User: How does this starting nanobody sit on its target, an Lrp/AsnC family transcriptional regulator from Actinomycetes?

Target: MIRRFTAELDLTALGRPVQALVAVHVYPPSRAVLQPFRDWVHTVPEVMGIFITTGSDDFLLHVAVSSTDELYSFVADRLTRHKEVMEVRTHIIYEHLTRRAIEATRPVTPPRNSGPS

Starting nanobody: QVQLVESGGGLVQPGGSLRLSCAASGFTVSNNLMAWFRQAPGKEREGVSWLFSFSSGPTYVDSVKDRFTISRHNANNTVYLQMNMLKPEDTAIYYCAATGPGPFSRNFRRYEYWGQGTQVTVSS

Predicted starting complex, target first:
């Protein structure tokens, strides 16, 4: 099952060699607070992806920037200015491995063509 | 042994200014997240300002932005809070707080080191 074709971006060649997962805890965790924060983060060019998660944090942001100084400035100057942002934890990515082939958890069964039999 | 000692509190008229000092020993203020918290009567401690160890600007709670300035002086290992245009609602015990290398938090329960506090009273 293929939903679309995409290209893998070379973030280093785009001037963004420093990547991080930035965990953000928002309070209060209501739709009225979470939705505007989500919509704002979606407009932020440093953010490559957004995961809305369960657990102690509400958002896990994939961030790509030019330096560790820029990463911490993003946290301090962009994220912490939001009063709903209660906590921020930053995890710098040293390596990101992905599978080239994804196996199904159970066999993919072709459509059965039983015909007039 | 980590110690934080606040000073510079007092009684001031509305619109006045105070400068709080937080002298640190047992660690280096430039290597840690430094923060000021305050506690008004009957309320929980609330964050006021945060000074990061990195080359970034400080963060302030909205109610004090443009009136308060956090800074540090590395030679004497001291953090300051310059408070201008003080209002009666700024009346509180002000605490200097620190945590080791770690995440940002507005939650006072995440901070490991605390001073004894200094009283600021803004009379109306």
């Amino acid at each position: 099952m293929i939903r679309r074709f995409t290209a893998e971006l070379d973030l280093t060649a785009l001037g963004r060699p420093v990547q991080a997962l930035v965990a953000v805890h928002v309070y209060p965790p209501s739709r009225a607070v979470l939705q505007p924060f989500r919509d704002w983060v979606h407009t932020v060019p440093e953010v490559m992806g957004i995961f809305i998660t369960t657990g102690s944090d509400d958002f896990l942001l994939h961030v790509a920037v030019s330096s560790t100084d820029e990463l911490y400035s993003f946290v301090a100057d962009r994220l912490t200015r939001h009063k709903e942002v209660m906590e921020v934890r930053t995890h710098i990515i040293y390596e990101h491995l992905t599978r080239r082939a994804i196996e199904a958890t159970r066999p993919v069964t072709p459509p059965r063509n039983s015909g007039p039999s | 042994q980590v110690q934080l000692v606040e000073s510079g509190g007092g009684l001031v008229q509305p619109g006045g200014s105070l400068r709080l000092s937080c002298a640190a020993s047992g660690f280096t203020v430039s290597n840690n997240l430094m923060a000021w918290f305050r506690q008004a009567p009957g309320k929980e401690r609330e964050g006021v300002s945060w000074l990061f160890s990195f080359s970034s600007g400080p963060t302030y709670v909205d109610s004090v932005k443009d009136r308060f300035t956090i800074s540090r002086h590395n030679a004497n290992n001291t953090v300051y809070l310059q408070m201008n245009m003080l209002k009666p609602e700024d009346t509180a015990i002000y605490y200097c707080a620190a945590t080791g290398p770690g995440p940002f938090s507005r939650n006072f329960r995440r901070y490991e080191y605390w001073g004894q506090g200094t009283q600021v009273t803004v009379s109306s």

Reply: Its CDR3 runs along a target strand, with F104 and R106 making backbone hydrogen bonds to the target's V88 and M86, while S105 and R110 engage target E87. CDR2 rests on a target helix at Y72, A76 and T80. All structures and binding effects here are computed, not measured.

Numbering is sequential along each chain, not an antibody scheme. Residues named from 68 to 92 are the target's, and all others are the nanobody's. Each variant is made from the best design so far, the incumbent.

User: F54 packs against target Y72. Would the F54→K variant be expected to bind less well than the starting design?

Reply: No, it is predicted to bind better, and it becomes the incumbent. Lysine still lies against Y72 and adds a salt bridge to D69, while F52 and S53 gain contacts with Y72. Its long chain probably preserves packing while delivering a complementary charge.

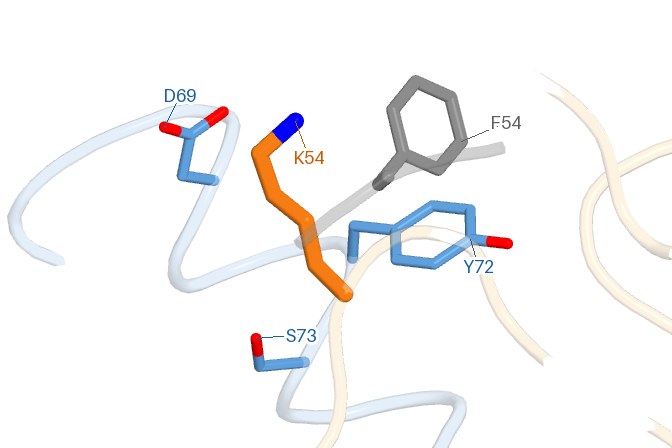
F54→K, with the old side chain gray, the new one orange, and target D69, Y72 and S73 blue. Here and below, any dashes link polar atoms that lie close in one sampled model; some don't hold up in repeat predictions, and the text doesn't count them.

User: S53 hydrogen-bonds to target Y72, K54 contacts D69 and Y72, and G57 grazes D77 and R81. Would S53→G, K54→D and G57→D be expected to raise or lower binding?

Reply: Lower it greatly, most likely, so the incumbent stays. No reliable binding arrangement emerges, leaving no contacts to inspect. Aspartates near the target's acidic D69 and D77 could be repelled, and glycine cannot make serine's side-chain bond, but these effects cannot be separated.

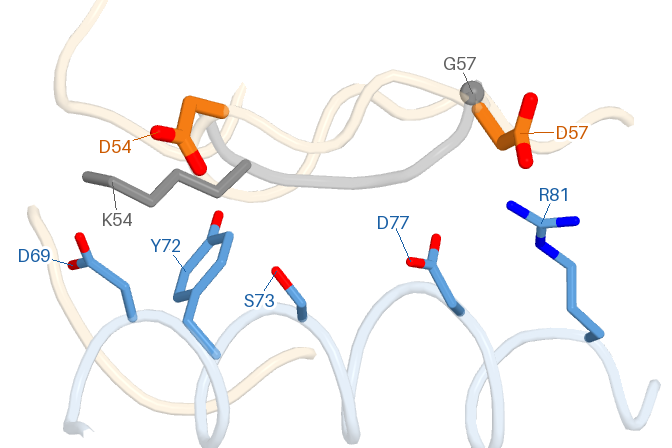
K54→D and G57→D laid onto the earlier design's pose, with target D69, Y72, S73, D77 and R81.

User: S55 brushes target S73, A76 and D77, T99 has no lasting contact, and P103 rests on V75, V88 and R89. Identify the impact of S55→T, T99→V and P103→L on binding strength.

Reply: Predicted binding strength increases, and all three carry forward. L103 lies against E87 and R89, T55 only skims S73, and V99 makes no steady contact. G102 gains a backbone hydrogen bond to target T90, although F52 and S53 lose their Y72 contacts and R110 nears the like-charged R89. Removing proline may let the loop pair further along the strand, but no mutation is isolated here.

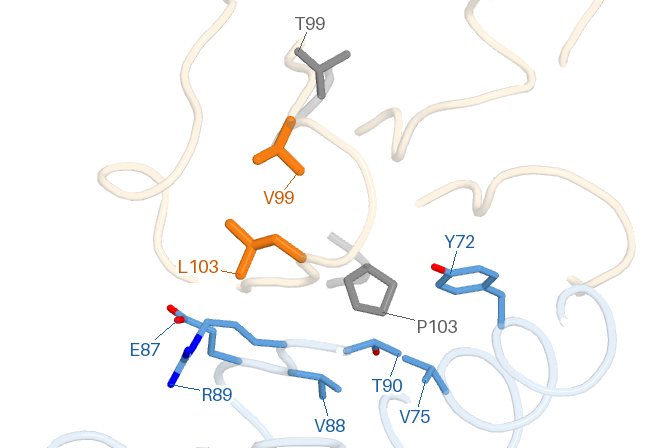
P103→L and T99→V with target Y72, V75, E87, V88, R89 and T90.

User: S56 rests against target S73, while L33 and F108 lack stable target contacts. State how L33→N, S56→G and F108→P alter the interaction.

Reply: They leave the modelled interaction about the same and are not kept. G56 lightly touches S73, A76 and D77, and N33 and P108 make no lasting contact. The replaced side chains seem to contribute little, unless their effects cancel.

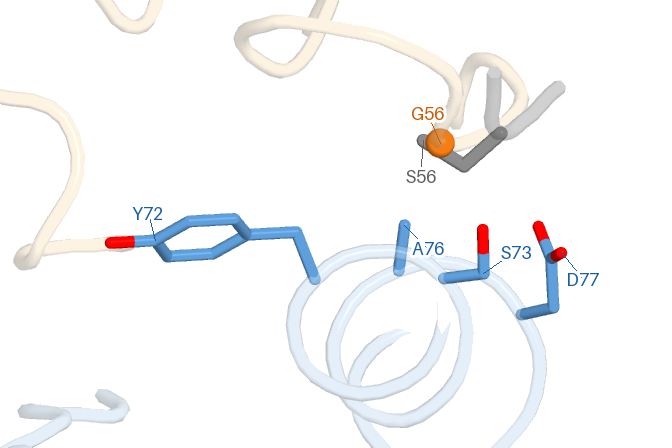
S56→G with target Y72, S73, A76 and D77.

User: G102 pairs its backbone with that of target T90. What happens to binding if we go with G102→N?

Reply: It is predicted to improve, and N102 joins the incumbent. The backbone bond remains, while the new side chain packs against T90 and hydrogen-bonds to Y72. The gain probably comes from one residue engaging both the target's strand and its helix.

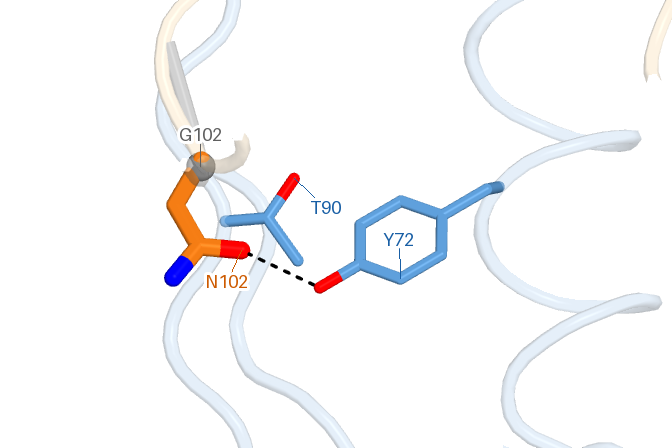
G102→N with target Y72 and T90.

User: N102 now holds target Y72 and T90, K54 only grazes D69, and L33 has no steady contact. Is the variant with L33→N, K54→L and N102→G predicted to be worse at binding than the incumbent?

Reply: Yes, it is predicted to be far worse and is dropped. G102 retains only the backbone bond, and neither L54 nor N33 engages the target steadily. Undoing the asparagine's gain likely explains part of the fall, and losing lysine's charge may add to it.

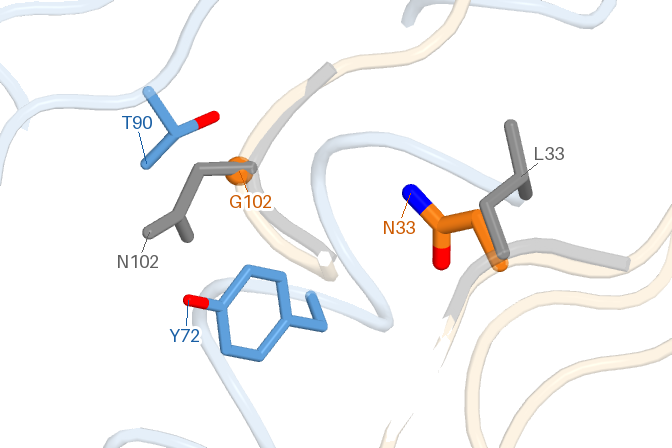
N102→G and L33→N with target Y72 and T90.

User: G57's backbone hydrogen-bonds to target D77, while N31 and S53 have no stable contact. Would weaker binding be expected with N31→S, S53→A and G57→S?

Reply: No, better binding is predicted, making this the incumbent. S57 hydrogen-bonds to S73 in place of the D77 bond, A53 just reaches Y72, and S31 has no lasting contact. The small hydroxyl at 57 may suit this polar part of the helix, though the credit belongs to the set.

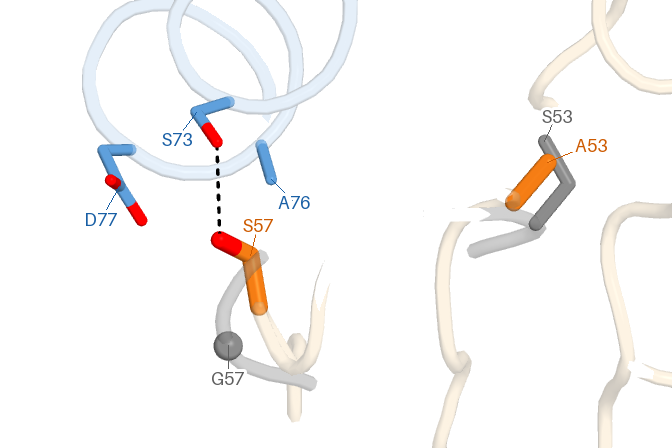
G57→S and S53→A with target S73, A76 and D77.

User: F104 packs against target T80 and V88 and pairs with V88's backbone. Would F104→L be expected to raise or lower binding?

Reply: Lower it sharply, most likely, so F104 stays. Leucine keeps the backbone bond and T80 contact but loses the packing against V88. T59 also lets go of T80, and N102 loses its Y72 bond. Leucine is probably too small to replace the ring.

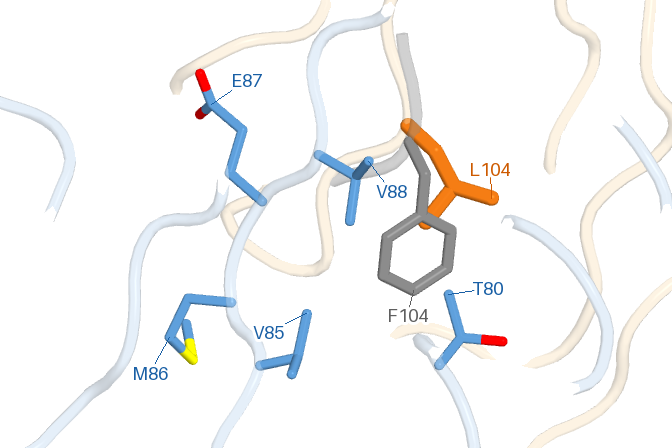
F104→L with target T80, V85, M86, E87 and V88.

User: Starting from that same ring against target T80 and V88, identify the impact of F104→N.

Reply: Computed binding strength decreases greatly, and the incumbent stands. Asparagine likewise keeps the backbone bond and T80 contact without packing against V88, while F52 loses V75 and T59 loses T80. Since hydrophobic and polar replacements both suffer, ring size and shape appear to matter.

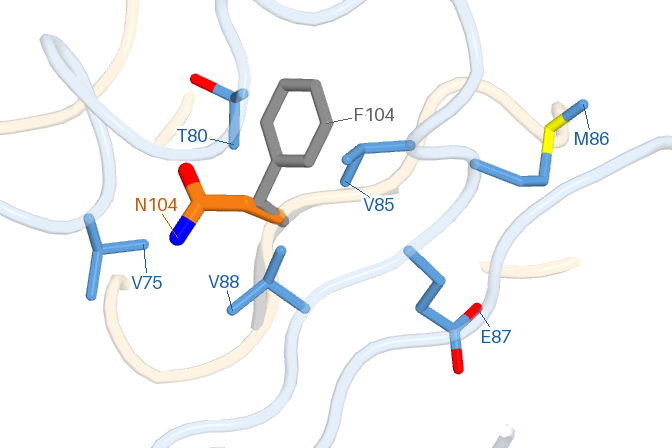
F104→N with target V75, T80, V85, M86, E87 and V88.

User: L103 lies against target E87 and R89. State how L103→A alters the interaction.

Reply: The predicted interaction is diminished, so leucine remains. Alanine merely brushes V88. New contacts from T59 to A76 and from F104 to E87 do not make up for it, nor does R110 parting from R89. Leucine probably supplies the reach to cover the hydrocarbon stems of the charged target residues.

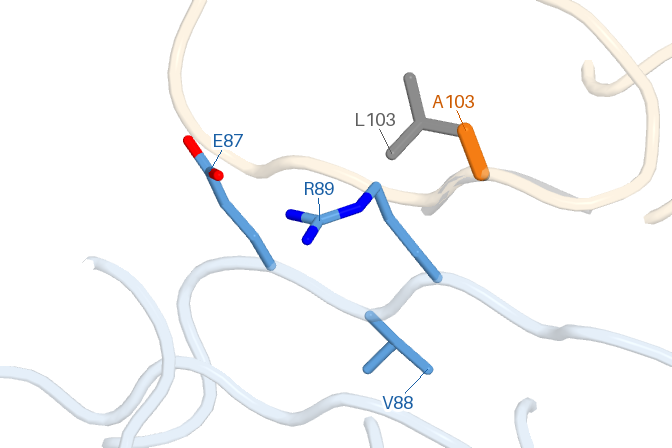
L103→A with target E87, V88 and R89.

User: F52 sits on target V75 and A76. What happens to binding with F52→I?

Reply: Nothing much is predicted to change, and F52 is retained. Isoleucine covers the same residues. S57 gains a hydrogen bond to D77 and P101 meets Y72, while T59 loses its packing against T80. This patch seems to accept hydrophobic bulk without needing a ring.

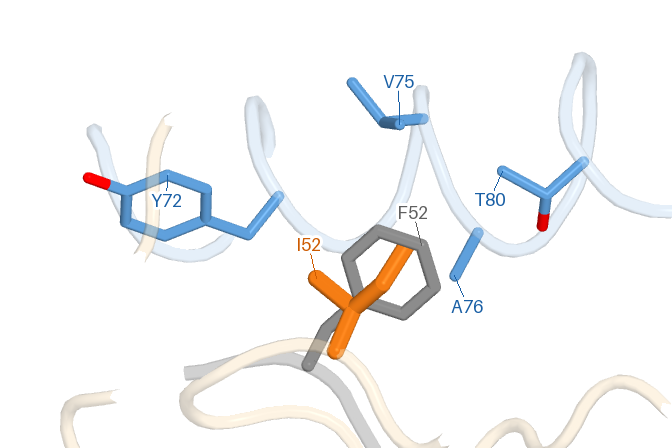
F52→I with target Y72, V75, A76 and T80.

User: K54 rests on target Y72, L103 on E87 and R89, and S105 packs and hydrogen-bonds with E87. Is the variant with K54→R, L103→K and S105→Y predicted to be worse at binding?

Reply: Yes, it is computed to be worse and is set aside. R54 keeps Y72 and forms a salt bridge with D69, and R106 gains contacts with H82 and K83. However, K103 only skims V88, Y105 touches E87 without the hydrogen bond, and R110 stops packing against E87. A looser hold around E87 plausibly outweighs the gains.

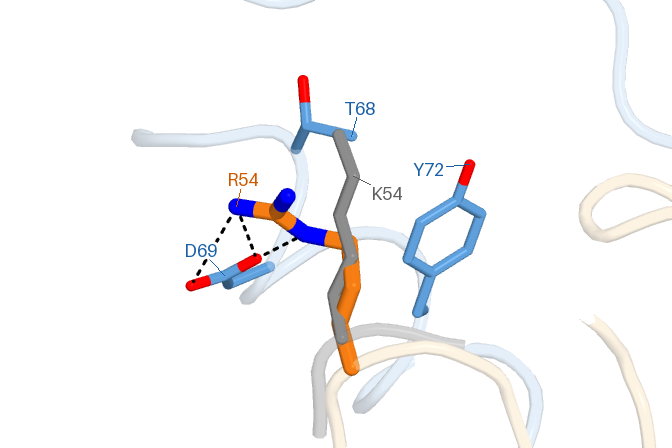
K54→R with target T68, D69 and Y72.

User: R106 hydrogen-bonds to the target backbone at T80, V85 and M86 and packs against M86. K54 touches Y72, and L103 touches E87 and R89. Would K54→H, L103→R and R106→W be expected to weaken binding?

Reply: Yes, much weaker binding is predicted, and none is kept. H54 still meets Y72, but R103 scarcely reaches V88 and R89. W106 keeps the V85 and M86 contacts and trades the T80 bond for packing, while T59 loses its own packing there. Losing both leucine's fit and arginine's bond may be responsible.

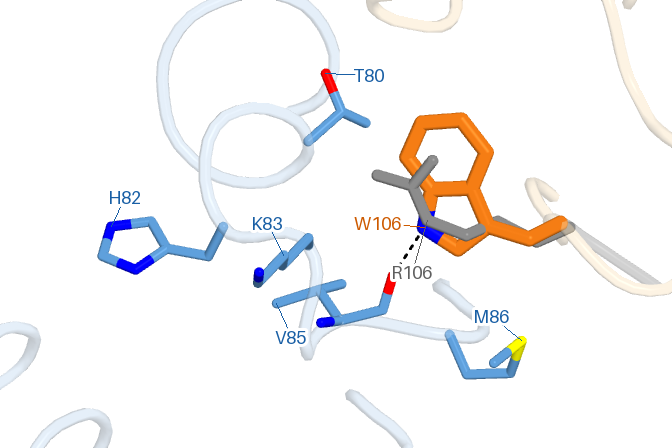
R106→W with target T80, H82, K83, V85 and M86.

User: T55 grazes target D69, Y72 and S73, F104 sits on T80 and V88, and R106 bonds to T80, V85 and M86. Would T55→K, F104→W and R106→K be expected to raise or lower binding?

Reply: Neither; binding is predicted to stay about level, and the incumbent holds. W104 keeps the backbone bond and spreads across T80 and V85 through V88. K106 bonds to the backbone of K83, V85 and M86, K55 brushes D69, and T59 shifts from T80 to A76. A large aromatic at 104 and a flexible cation at 106 seem to preserve the needed chemistry, though gains could mask losses.

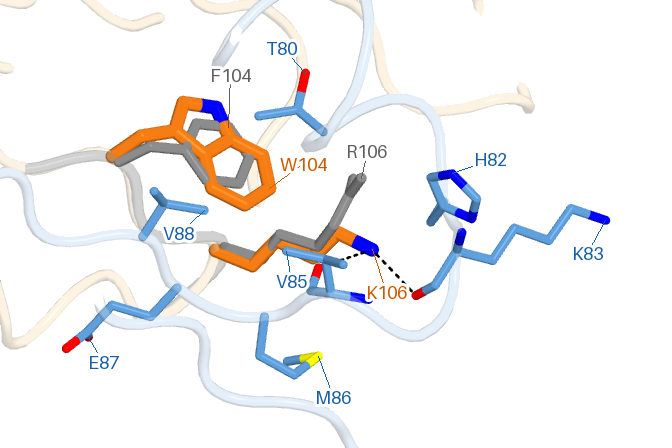
F104→W and R106→K with target T80, H82, K83 and V85 through V88.

User: A53 lightly touches target Y72, N102 bonds to Y72 and T90, and R106 to T80, V85 and M86. Identify the impact of A53→L, N102→L and R106→F.

Reply: Predicted binding strength falls steeply, leaving the incumbent in place. The variant cannot be placed reliably on the target, so contacts offer no explanation. Plausibly, leucine and phenylalanine forfeit the side-chain hydrogen bonds at 102 and 106, and L53 may crowd Y72.

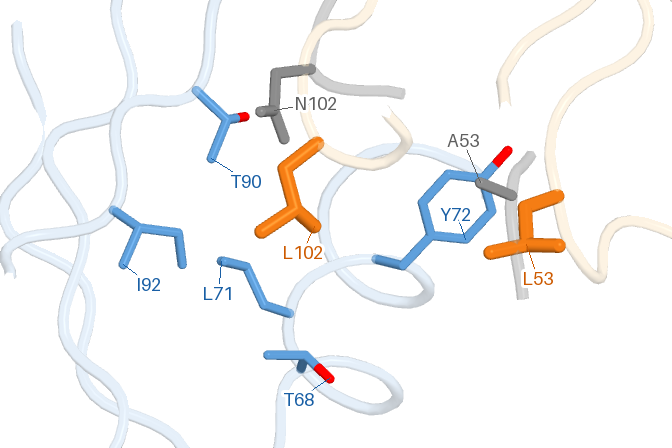
N102→L and A53→L with target T68, L71, Y72, T90 and I92.

User: S57 hydrogen-bonds to target S73. State how S57→F alters the interaction.

Reply: The modelled interaction is diminished, so serine stays. Phenylalanine lies against S73 without the hydrogen bond, and K54 loses its packing with Y72, although T59 gains a bond to A76's backbone. A bulky ring probably suits this polar spot less well than a hydroxyl.

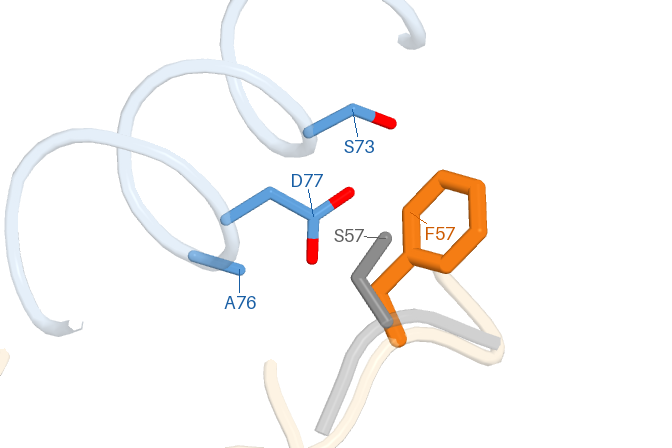
S57→F with target S73, A76 and D77.

User: Which design is best overall?

Reply: The incumbent carrying N31→S, S53→A, F54→K, S55→T, G57→S, T99→V, G102→N and P103→L. It is predicted to bind far better than the start, with a confidently modelled interface.

Its sequence: QVQLVESGGGLVQPGGSLRLSCAASGFTVSSNLMAWFRQAPGKEREGVSWLFAKTSSPTYVDSVKDRFTISRHNANNTVYLQMNMLKPEDTAIYYCAAVGPNLFSRNFRRYEYWGQGTQVTVSS

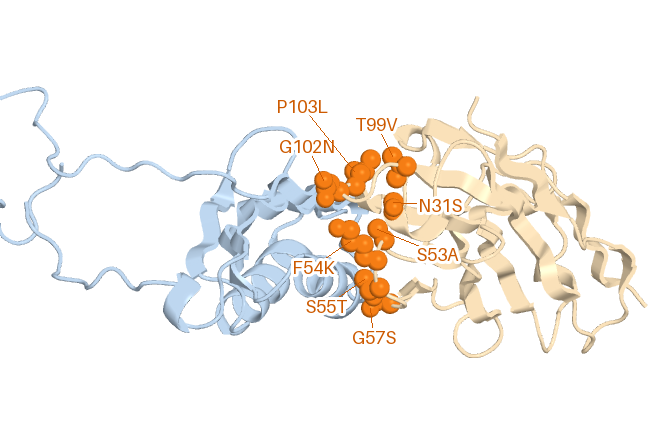
The whole final complex, with the target pale blue, the nanobody pale orange and side chains that differ from the start as orange spheres.

User: What does this target want from a binder?

Reply: The predictions favor a CDR3 whose backbone pairs with the target strand at M86, V88 and T90. Single mutations support asparagine at 102 to reach Y72, leucine at 103 to cover E87 and R89, and a large aromatic at 104 against T80 and V88. Less directly, the models favor serine at 105 and arginine at 110 beside E87, and a long, positive hydrogen-bond donor at 106.

Against the target helix, they favor a hydrophobic residue at 52, lysine at 54 near Y72 and D69, and a small polar residue at 57, with T59 meeting T80. They argue against shrinking 103 or 104 and against a bulky ring at 57. On the weaker evidence of combined mutations, they also disfavor acids facing D69 and D77, positive charge at 103, and hydrophobic replacements at 102 and 106.